# Filling a Greasy Groove with a Charged Rim: A Helical Binder on a Cyclic Nucleotide-Binding Domain

The target is a bacterial cyclic nucleotide-binding domain-containing protein. The chosen site poses a two-sided chemical problem. Its middle is hydrophobic and rich in aromatic rings (Phe54, Phe61, Phe90, Trp93), while lysines 47, 53 and 104 stand around it. A binder must bury greasy side chains in the middle and still satisfy the charge outside.

Target sequence: MADLKTREVKKDEILIHAGEADNDLYRVESGKFLAFHVTGSRIDPIKVCEPGKFLGTLRFFLDIKRVLYFVALEDSTVTIIPGDQMKEQFPPWLANIGKSLSAKILDNIKLITNVGVKRKGELMSPLSIEEQRHFFGLIKKD

The starting binder is a bundle of three helices, with helices 1 and 2 facing the target.

Starting binder sequence: DDSKKFDKKRKKDLIEFLDVLIEEIKEIAKDPKKVPDPDNYIKLFELIANAFEELAEFLPGDDEEIEKLLKKLEKLIKKFRKKVKKKIKKKK

Backbone model:
Amino acid sequence: MADLKTREVKKDEILIHAGEADNDLYRVESGKFLAFHVTGSRIDPIKVCEPGKFLGTLRFFLDIKRVLYFVALEDSTVTIIPGDQMKEQFPPWLANIGKSLSAKILDNIKLITNVGVKRKGELMSPLSIEEQRHFFGLIKKD
Amino acid sequence: DDSKKFDKKRKKDLIEFLDVLIEEIKEIAKDPKKVPDPDNYIKLFELIANAFEELAEFLPGDDEEIEKLLKKLEKLIKKFRKKVKKKIKKKK
């Protein structure tokens, strides 16, 4: 863990792609990312991730394929945390907490993405038509 | 109604997990040398705290009990980091 690499991520670059099985975690060092979910032709924004936040935790804790896309909203830097090496360092009691929390986060993402569910404490407004087109364009380029 | 029951269950689960984590960090902080890589444990705690913060954001409105526990967790992680840094300086 002491020799972690950093990576520059340009604005509009997708760092994590939904459906993939890569297992690295990332810590945001500068800039910011948008986490979003895609259902057919609809993009649901989940959260904005600022410096100090970790990206890719759902696959890390749940051992499932990537659920969310993470795109840089501006030129950003991240620390790359090798997921397999990090898993080896988790004591079982802490890993179980992370697993349980991640499962509940996934359930909440499913509630957000089930059409028409309005709930109190919603983190983000829906994307505009222009924002939807923009982010879909980025997914198709990759 | 059903959304109120769902929120109450999520809050209960969060408090239970936060209480467990806070108590375990307190025990580890008594003697940081008992863990095999205290600097790495800081990263593990930060990763778990990030998951707690993310889940708490799905609760309606501001919840003072959850915010107090999250703040307590943040202070404990900072305190643990300070203890680890002092022990590293001592070993120079």
């Amino acid at each position: 863990m002491a020799d972690l690499k950093t990576r520059e991520v340009k604005k509009d670059e997708i760092l994590i792609h939904a459906g993939e099985a890569d297992n690295d975690l990332y810590r945001v060092e500068s800039g910011k990312f948008l986490a979003f979910h895609v259902t057919g032709s609809r993009i649901d924004p989940i959260k904005v991730c600022e410096p100090g936040k970790f990206l890719g935790t759902l696959r890390f804790f749940l051992d499932i394929k990537r659920v969310l896309y993470f795109v840089a909203l501006e030129d950003s830097t991240v620390t790359i945390i090798p997921g397999d090496q990090m898993k080896e360092q988790f004591p079982p009691w802490l890993a179980n907490i992370g697993k349980s929390l991640s499962a509940k986060i996934l359930d909440n993402i499913k509630l957000i993405t089930n059409v028409g569910v309005k709930r109190k404490g919603e983190l983000m407004s829906p994307l505009s038509i222009e924002e939807q087109r923009h982010f879909f364009g980025l997914i198709k380029k990759d | 109604d059903d959304s109120k029951k769902f929120d109450k269950k999520r809050k209960k689960d969060l408090i239970e997990f936060l209480d467990v984590l806070i108590e375990e960090i307190k025990e580890i902080a008594k003697d940081p040398k008992k863990v095999p890589d205290p600097d790495n444990y800081i990263k593990l705690f930060e990763l778990i705290a990030n998951a707690f913060e993310e889940l708490a954001e799905f609760l309606p409105g501001d919840d003072e009990e959850i915010e107090k526990l999250l703040k307590k967790l943040e202070k404990l992680i900072k305190k643990f980091r300070k203890k680890v840094k002092k022990k590293i300086k001592k070993k120079k």

Structures and outcomes alike are computed, not measured in a laboratory. Each variant is compared with the incumbent, the best design so far.

## The Aromatic Patch Beneath Helix 2

The first edit was leucine 47 to isoleucine, in the middle of the binder's helix 2. It was strongly favored by the calculation and became the incumbent. Leu47 had packed against target residues Leu25, Phe54, Phe60, Phe61 and Phe90; Ile47 kept all but Phe60 and added Met86. Both side chains are hydrophobic and equal in size, so the contacts alone do not explain so large a gain.

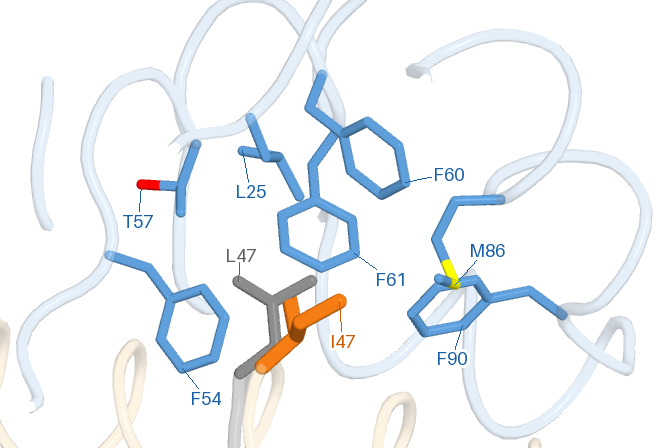
Leucine 47 (gray) to isoleucine (orange), with target residues (blue) including Phe54, Phe61, Met86 and Phe90. Throughout, dashed lines are the polar contacts of just the one model drawn; the description keeps to bonds found in a majority of the models.

The next variant combined three helix 2 edits: leucine 44 to tryptophan, asparagine 50 to isoleucine, and leucine 55 to phenylalanine. It was far inferior by the score, and the incumbent stood. Trp44 added target Pro91 to its neighbors and Phe55 added Leu101, but Ile50 lost the hydrogen bond from Asn50 to the backbone of Phe54. That lost polar partner may have contributed, though the three effects cannot be separated.

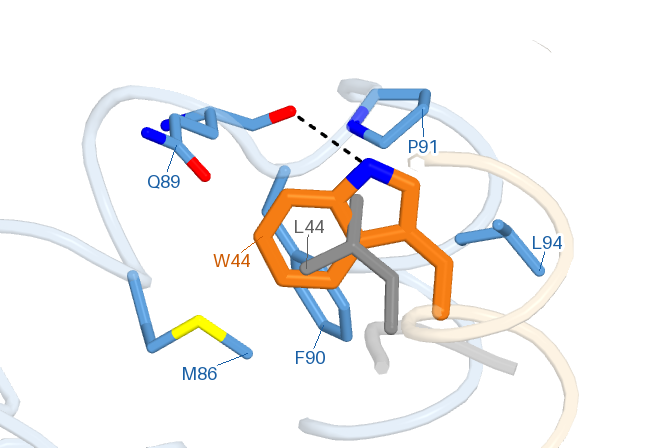
Leucine 44 to tryptophan, near target residues Met86, Gln89, Phe90, Pro91 and Leu94.

Another trio followed: glutamate 24 to glutamine on helix 1, with leucine 44 to methionine and phenylalanine 58 to leucine on helix 2. The calculation saw essentially no difference, and none of the edits was kept. Gln24 still packed on target Trp93. Met44 exchanged Met86 for Pro91, while Leu58 gave up Ile112 and Leu123, kept Asn108 and met Ile105. Such like-for-like hydrophobic exchanges plausibly balance out.

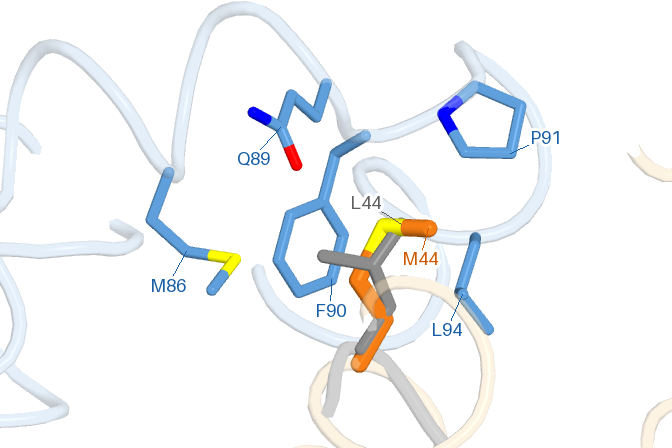
Leucine 44 to methionine, near target residues Met86, Gln89, Phe90, Pro91 and Leu94.

## Helix 1 and the Residues It Faces

Two edits on helix 1 came together: arginine 10 to leucine and valine 20 to phenylalanine. The modelled interaction got plainly stronger, and both edits were carried forward. Arg10 had hydrogen-bonded to target Asn108, a contact that Leu10 all but gave up. Phe20, however, packed on Trp93 and Ile97, where Val20 had only grazed Ile97. The larger aromatic side chain may have outweighed the lost hydrogen bond, but the pair was not split.

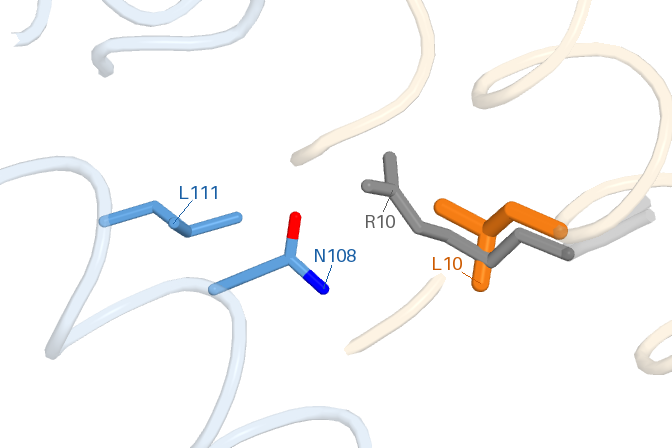
Arginine 10 to leucine, near target residues Asn108 and Leu111.

Next, aspartate 13 on helix 1 became glutamate, and isoleucine 47 on helix 2 became tyrosine. This pair was heavily disfavored by the calculation and was dropped. Glu13 preserved the salt bridge with target Lys104, though not the packing against it. Tyr47 kept Phe54 and Phe90 but lost Leu25, Phe61 and Met86. A bulkier side chain with a polar hydroxyl probably suits that greasy pocket poorly.

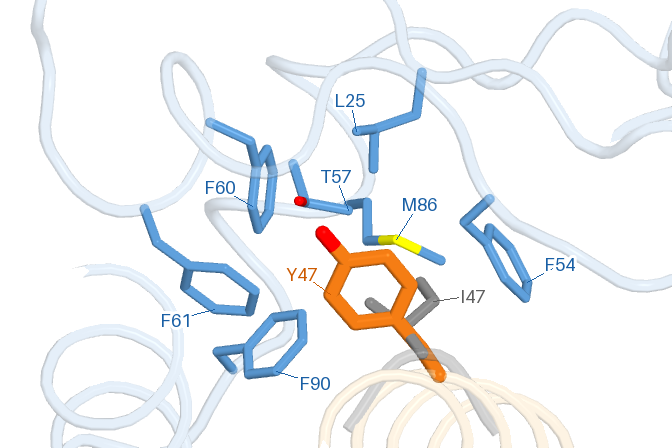
Isoleucine 47 to tyrosine, with target residues including Leu25, Phe54, Phe61, Met86 and Phe90.

## The Polar Rim

On helix 2, glutamate 53 became aspartate and leucine 55 became arginine. By the score this variant was far inferior, leaving the incumbent in place. Asp53, one carbon shorter, lost the salt bridge with target Lys53. Arg55 retained Leu101, Lys104 and Ile105 and even gained a hydrogen bond to Asn108. Placing a positive charge beside Lys104 is a likely cost, but the shortened acid may share the blame.

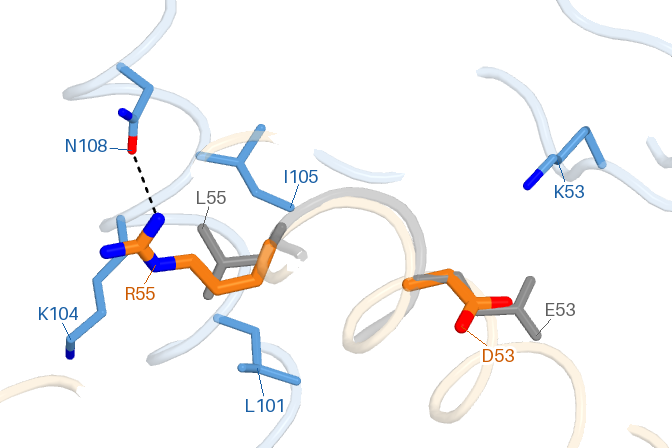
Leucine 55 to arginine and glutamate 53 to aspartate, near target residues Lys53, Leu101, Lys104, Ile105 and Asn108.

The following pair was phenylalanine 6 to lysine, near the start of helix 1, and phenylalanine 58 to leucine, near the end of helix 2. The score hardly moved, and the edits were not kept. Lys6 held no steady contact, whereas Phe6 had packed on target Asn108 and Leu111. Leu58 swapped Ile112 and Leu123 for Ile105, and its backbone hydrogen-bonded to Arg119. Those new contacts may have offset the losses.

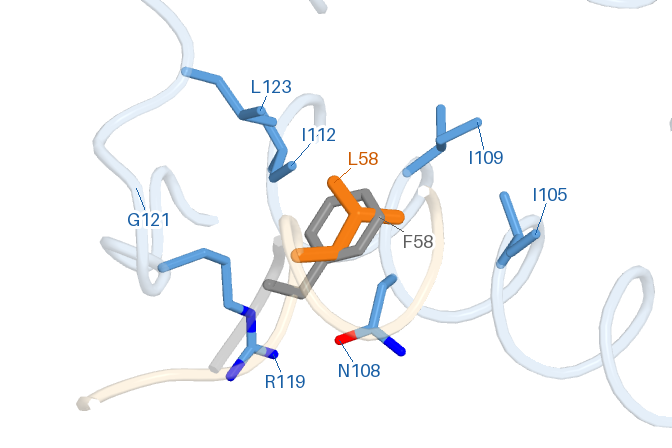
Phenylalanine 58 to leucine, with target residues including Ile105, Asn108, Ile112, Arg119 and Leu123.

## The Heart of Helix 2

Here leucine 44 became alanine while alanine 51 became leucine. The pair proved superior by the score and became the new incumbent. Ala44 kept only target Phe90, releasing Met86, Gln89 and Leu94. Leu51 kept Leu101 and reached Thr57, Phe61 and Gly98 as well. The contacts suggest that bulk was better spent at 51 than at 44, although neither edit was tested alone.

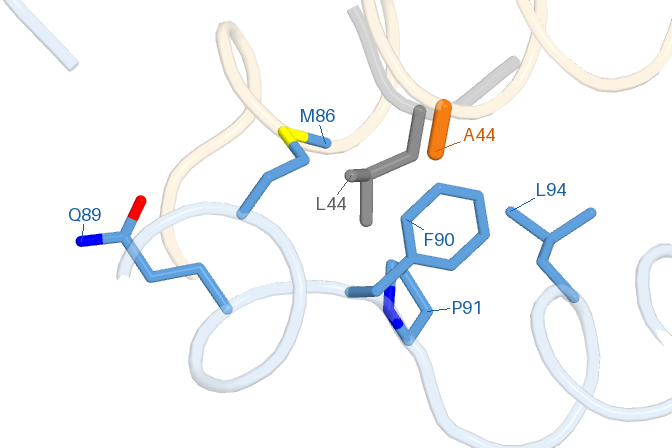
Leucine 44 to alanine, near target residues Met86, Gln89, Phe90, Pro91 and Leu94.

Three more helix 2 edits came as a set: asparagine 40 to isoleucine, tyrosine 41 to methionine, and phenylalanine 58 to leucine. The calculation favored the set, and all three were carried forward. Ile40 traded a hydrogen bond with target Gln89 for packing on Met1, Met86 and Gln89. Met41 kept Pro91 but lost Trp93 and Leu94; Leu58 kept Asn108 and Arg119 but lost Ile105. Added hydrophobic contact at 40 is a reasonable, unproven source of the gain.

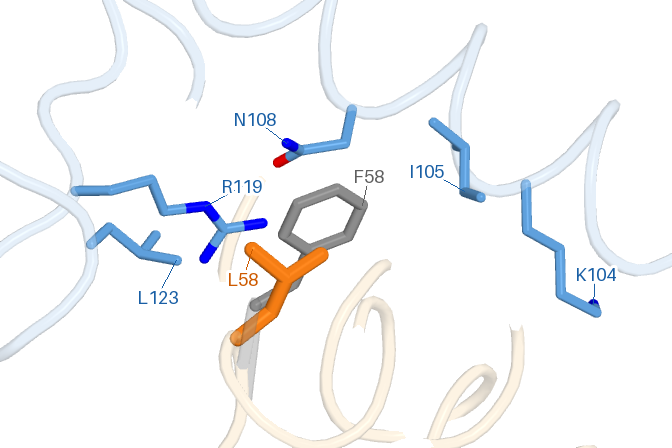
Phenylalanine 58 to leucine, near target residues Lys104, Ile105, Asn108, Arg119 and Leu123.

## From the Far Helix Back to the Rim

Glutamate 74 to lysine was a lone edit on helix 3. It left the score about level and was not adopted. Neither side chain held a steady contact with the target, which fits the indifference to a reversed charge.

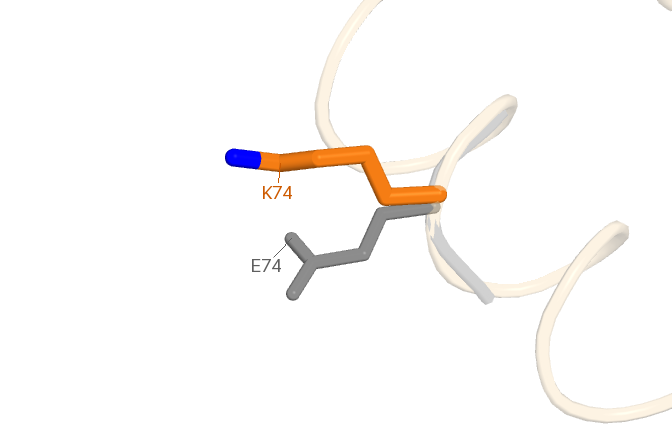
Glutamate 74 to lysine, with no target residue close enough to be drawn.

Leucine 55 to histidine, again a single edit, returned to helix 2. The modelled interaction became much weaker, and leucine stayed. His55 touched only target Lys104, losing Leu101 and Ile105, and Phe6 elsewhere on the binder lost its packing too. A more polar ring probably pairs badly with those two hydrophobic residues.

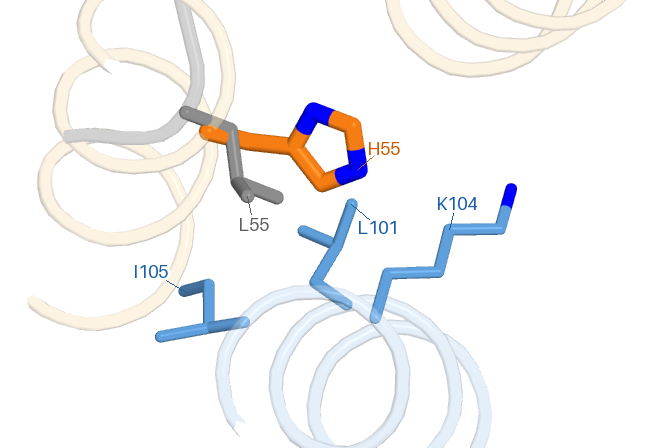
Leucine 55 to histidine, near target residues Leu101, Lys104 and Ile105.

Lysine 43 to leucine, toward the start of helix 2, was also tested alone. It came out even with the incumbent and was set aside. Leu43 held on to target Phe54 and Met86 and added Ile81, while the binder's Glu46 formed a salt bridge with Arg27. Why these extra contacts earned nothing is not evident from the model.

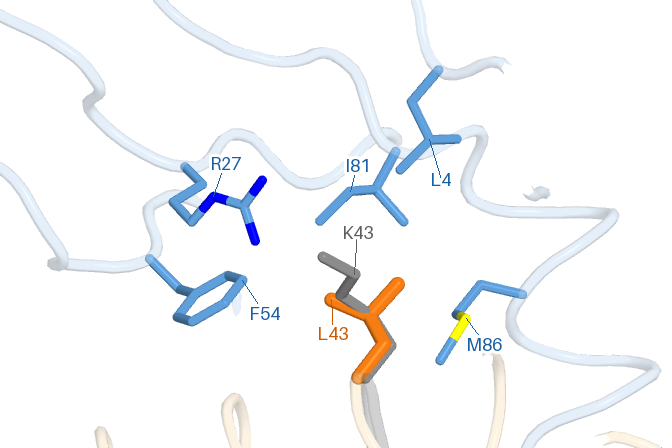
Lysine 43 to leucine, near target residues Leu4, Arg27, Phe54, Ile81 and Met86.

## Around Target Leucine 101

Phenylalanine 52 to alanine removed a large side chain from helix 2. The variant was inferior by the score, and Phe52 was retained. It had packed on target Ile97 and Leu101; Ala52 only brushed Leu101. New contacts from Ala44, Ile48 and Pro60 evidently did not compensate for the lost aromatic bulk.

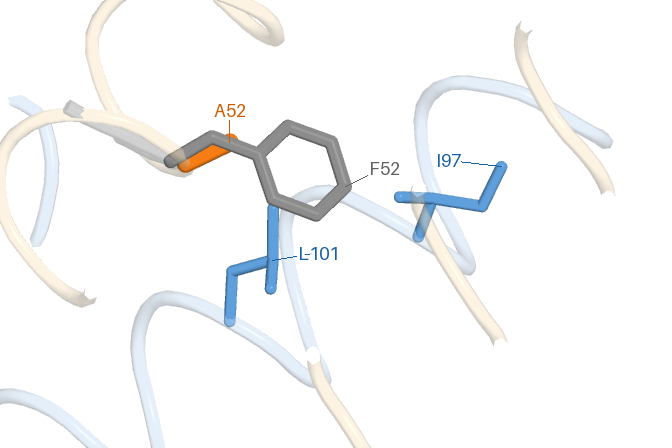
Phenylalanine 52 to alanine, near target residues Ile97 and Leu101.

Asparagine 50 to aspartate on helix 2 was paired with arginine 81 to lysine on helix 3. The calculation ranked the result level with the incumbent, which remained unchanged. Asp50 gave up a hydrogen bond to the backbone of target Gly52, kept the one to Phe54, and gained a salt bridge with Lys53. That exchange may well be neutral; residue 81 touched nothing steadily in either form.

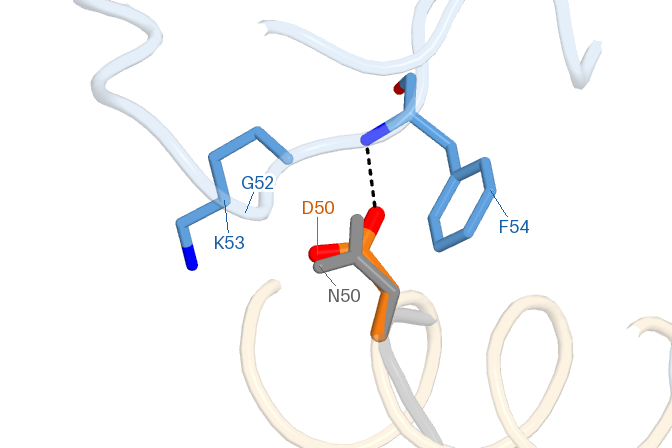
Asparagine 50 to aspartate, near target residues Gly52, Lys53 and Phe54.

Phenylalanine 52 to alanine then reappeared, joined by glutamate 57 to serine near the end of helix 2. This pair too was disfavored, and neither edit was kept. Ala52 again lost target Ile97 and most of Leu101, and Ser57 lost a salt bridge with Lys53. Since the alanine edit had been unfavorable alone, it probably accounts for at least part of the drop; the serine's share is unknown.

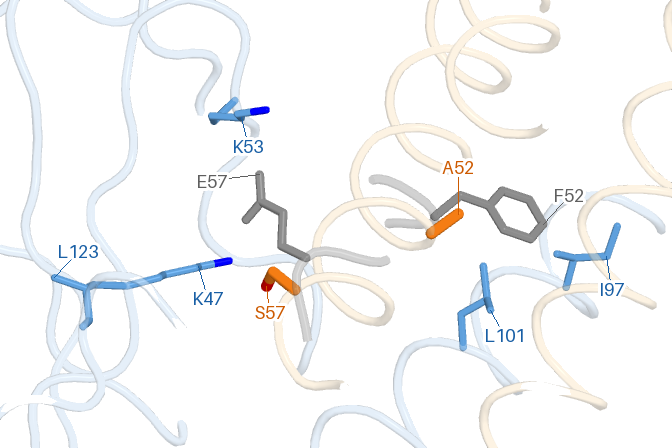
Glutamate 57 to serine and phenylalanine 52 to alanine, with target residues Lys47, Lys53, Ile97, Leu101 and Leu123.

Finally, two helix 1 edits were combined: aspartate 7 to arginine and phenylalanine 17 to threonine. The outcome was a near tie, so the incumbent kept its place. Arg7 lost the salt bridge with target Arg119, as expected when like charges meet. Thr17 exchanged Ser100 and Leu101 for Ile97, which Ile48 now reached as well. These gains may have masked the losses.

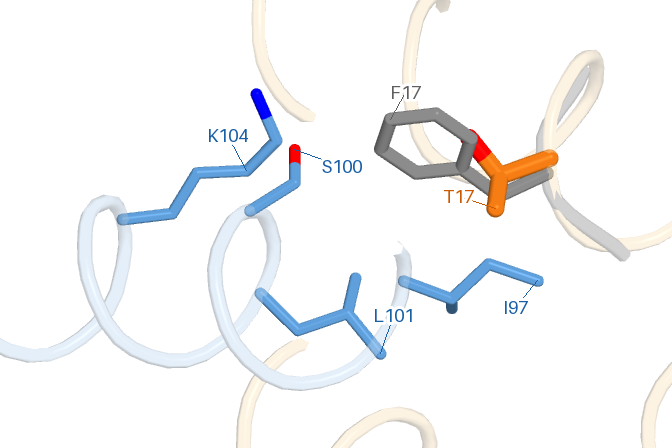
Phenylalanine 17 to threonine, near target residues Ile97, Ser100, Leu101 and Lys104.

The best design overall was therefore the one that had brought in Ile40, Met41 and Leu58, on top of Leu10, Phe20, Ala44, Ile47 and Leu51. It is predicted to be far better than the starting binder.

Final binder sequence: DDSKKFDKKLKKDLIEFLDFLIEEIKEIAKDPKKVPDPDIMIKAFEIIANLFEELAELLPGDDEEIEKLLKKLEKLIKKFRKKVKKKIKKKK

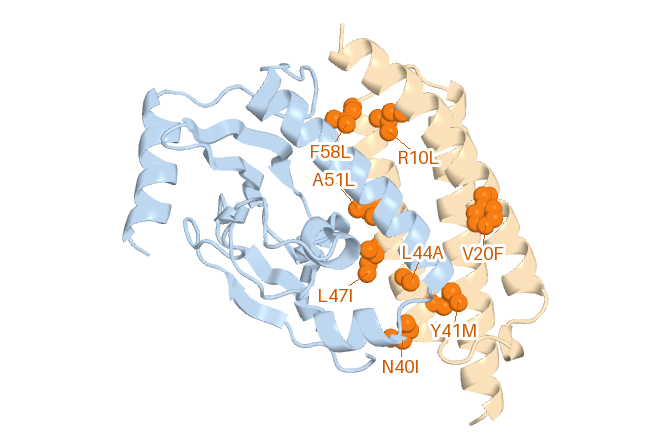
The whole final complex, target pale blue and binder pale orange, with side chains changed from the start as orange spheres.

## What This Target Wants from a Binder

The predictions favor a hydrophobic face on helix 2. Position 47 wants isoleucine against target Phe54 and Phe61. Position 52 wants phenylalanine against Ile97 and Leu101, and position 55 wants leucine between Leu101 and Ile105. Histidine at 55 was costly alone, and arginine and phenylalanine there appeared only in variants that fared badly.

Leucine at 51, isoleucine at 40 and, on helix 1, phenylalanine at 20 all arrived in favored combinations, so their individual worth is likely but unproven. Position 44 accepts a small side chain; tryptophan there appeared only in a poor combination.

Around this core, acids suit the lysines: Glu53 and Glu57 pair with Lys53, and Asp13 with Lys104. Keeping them is prudent, though no variant isolated their value. Position 50 seems to accept asparagine or aspartate, both able to hydrogen-bond to the backbone of Phe54. Lysine or leucine serves equally at 43, and position 74 appears free to vary. What the predictions advise against most clearly is trimming Phe52 or putting histidine at 55.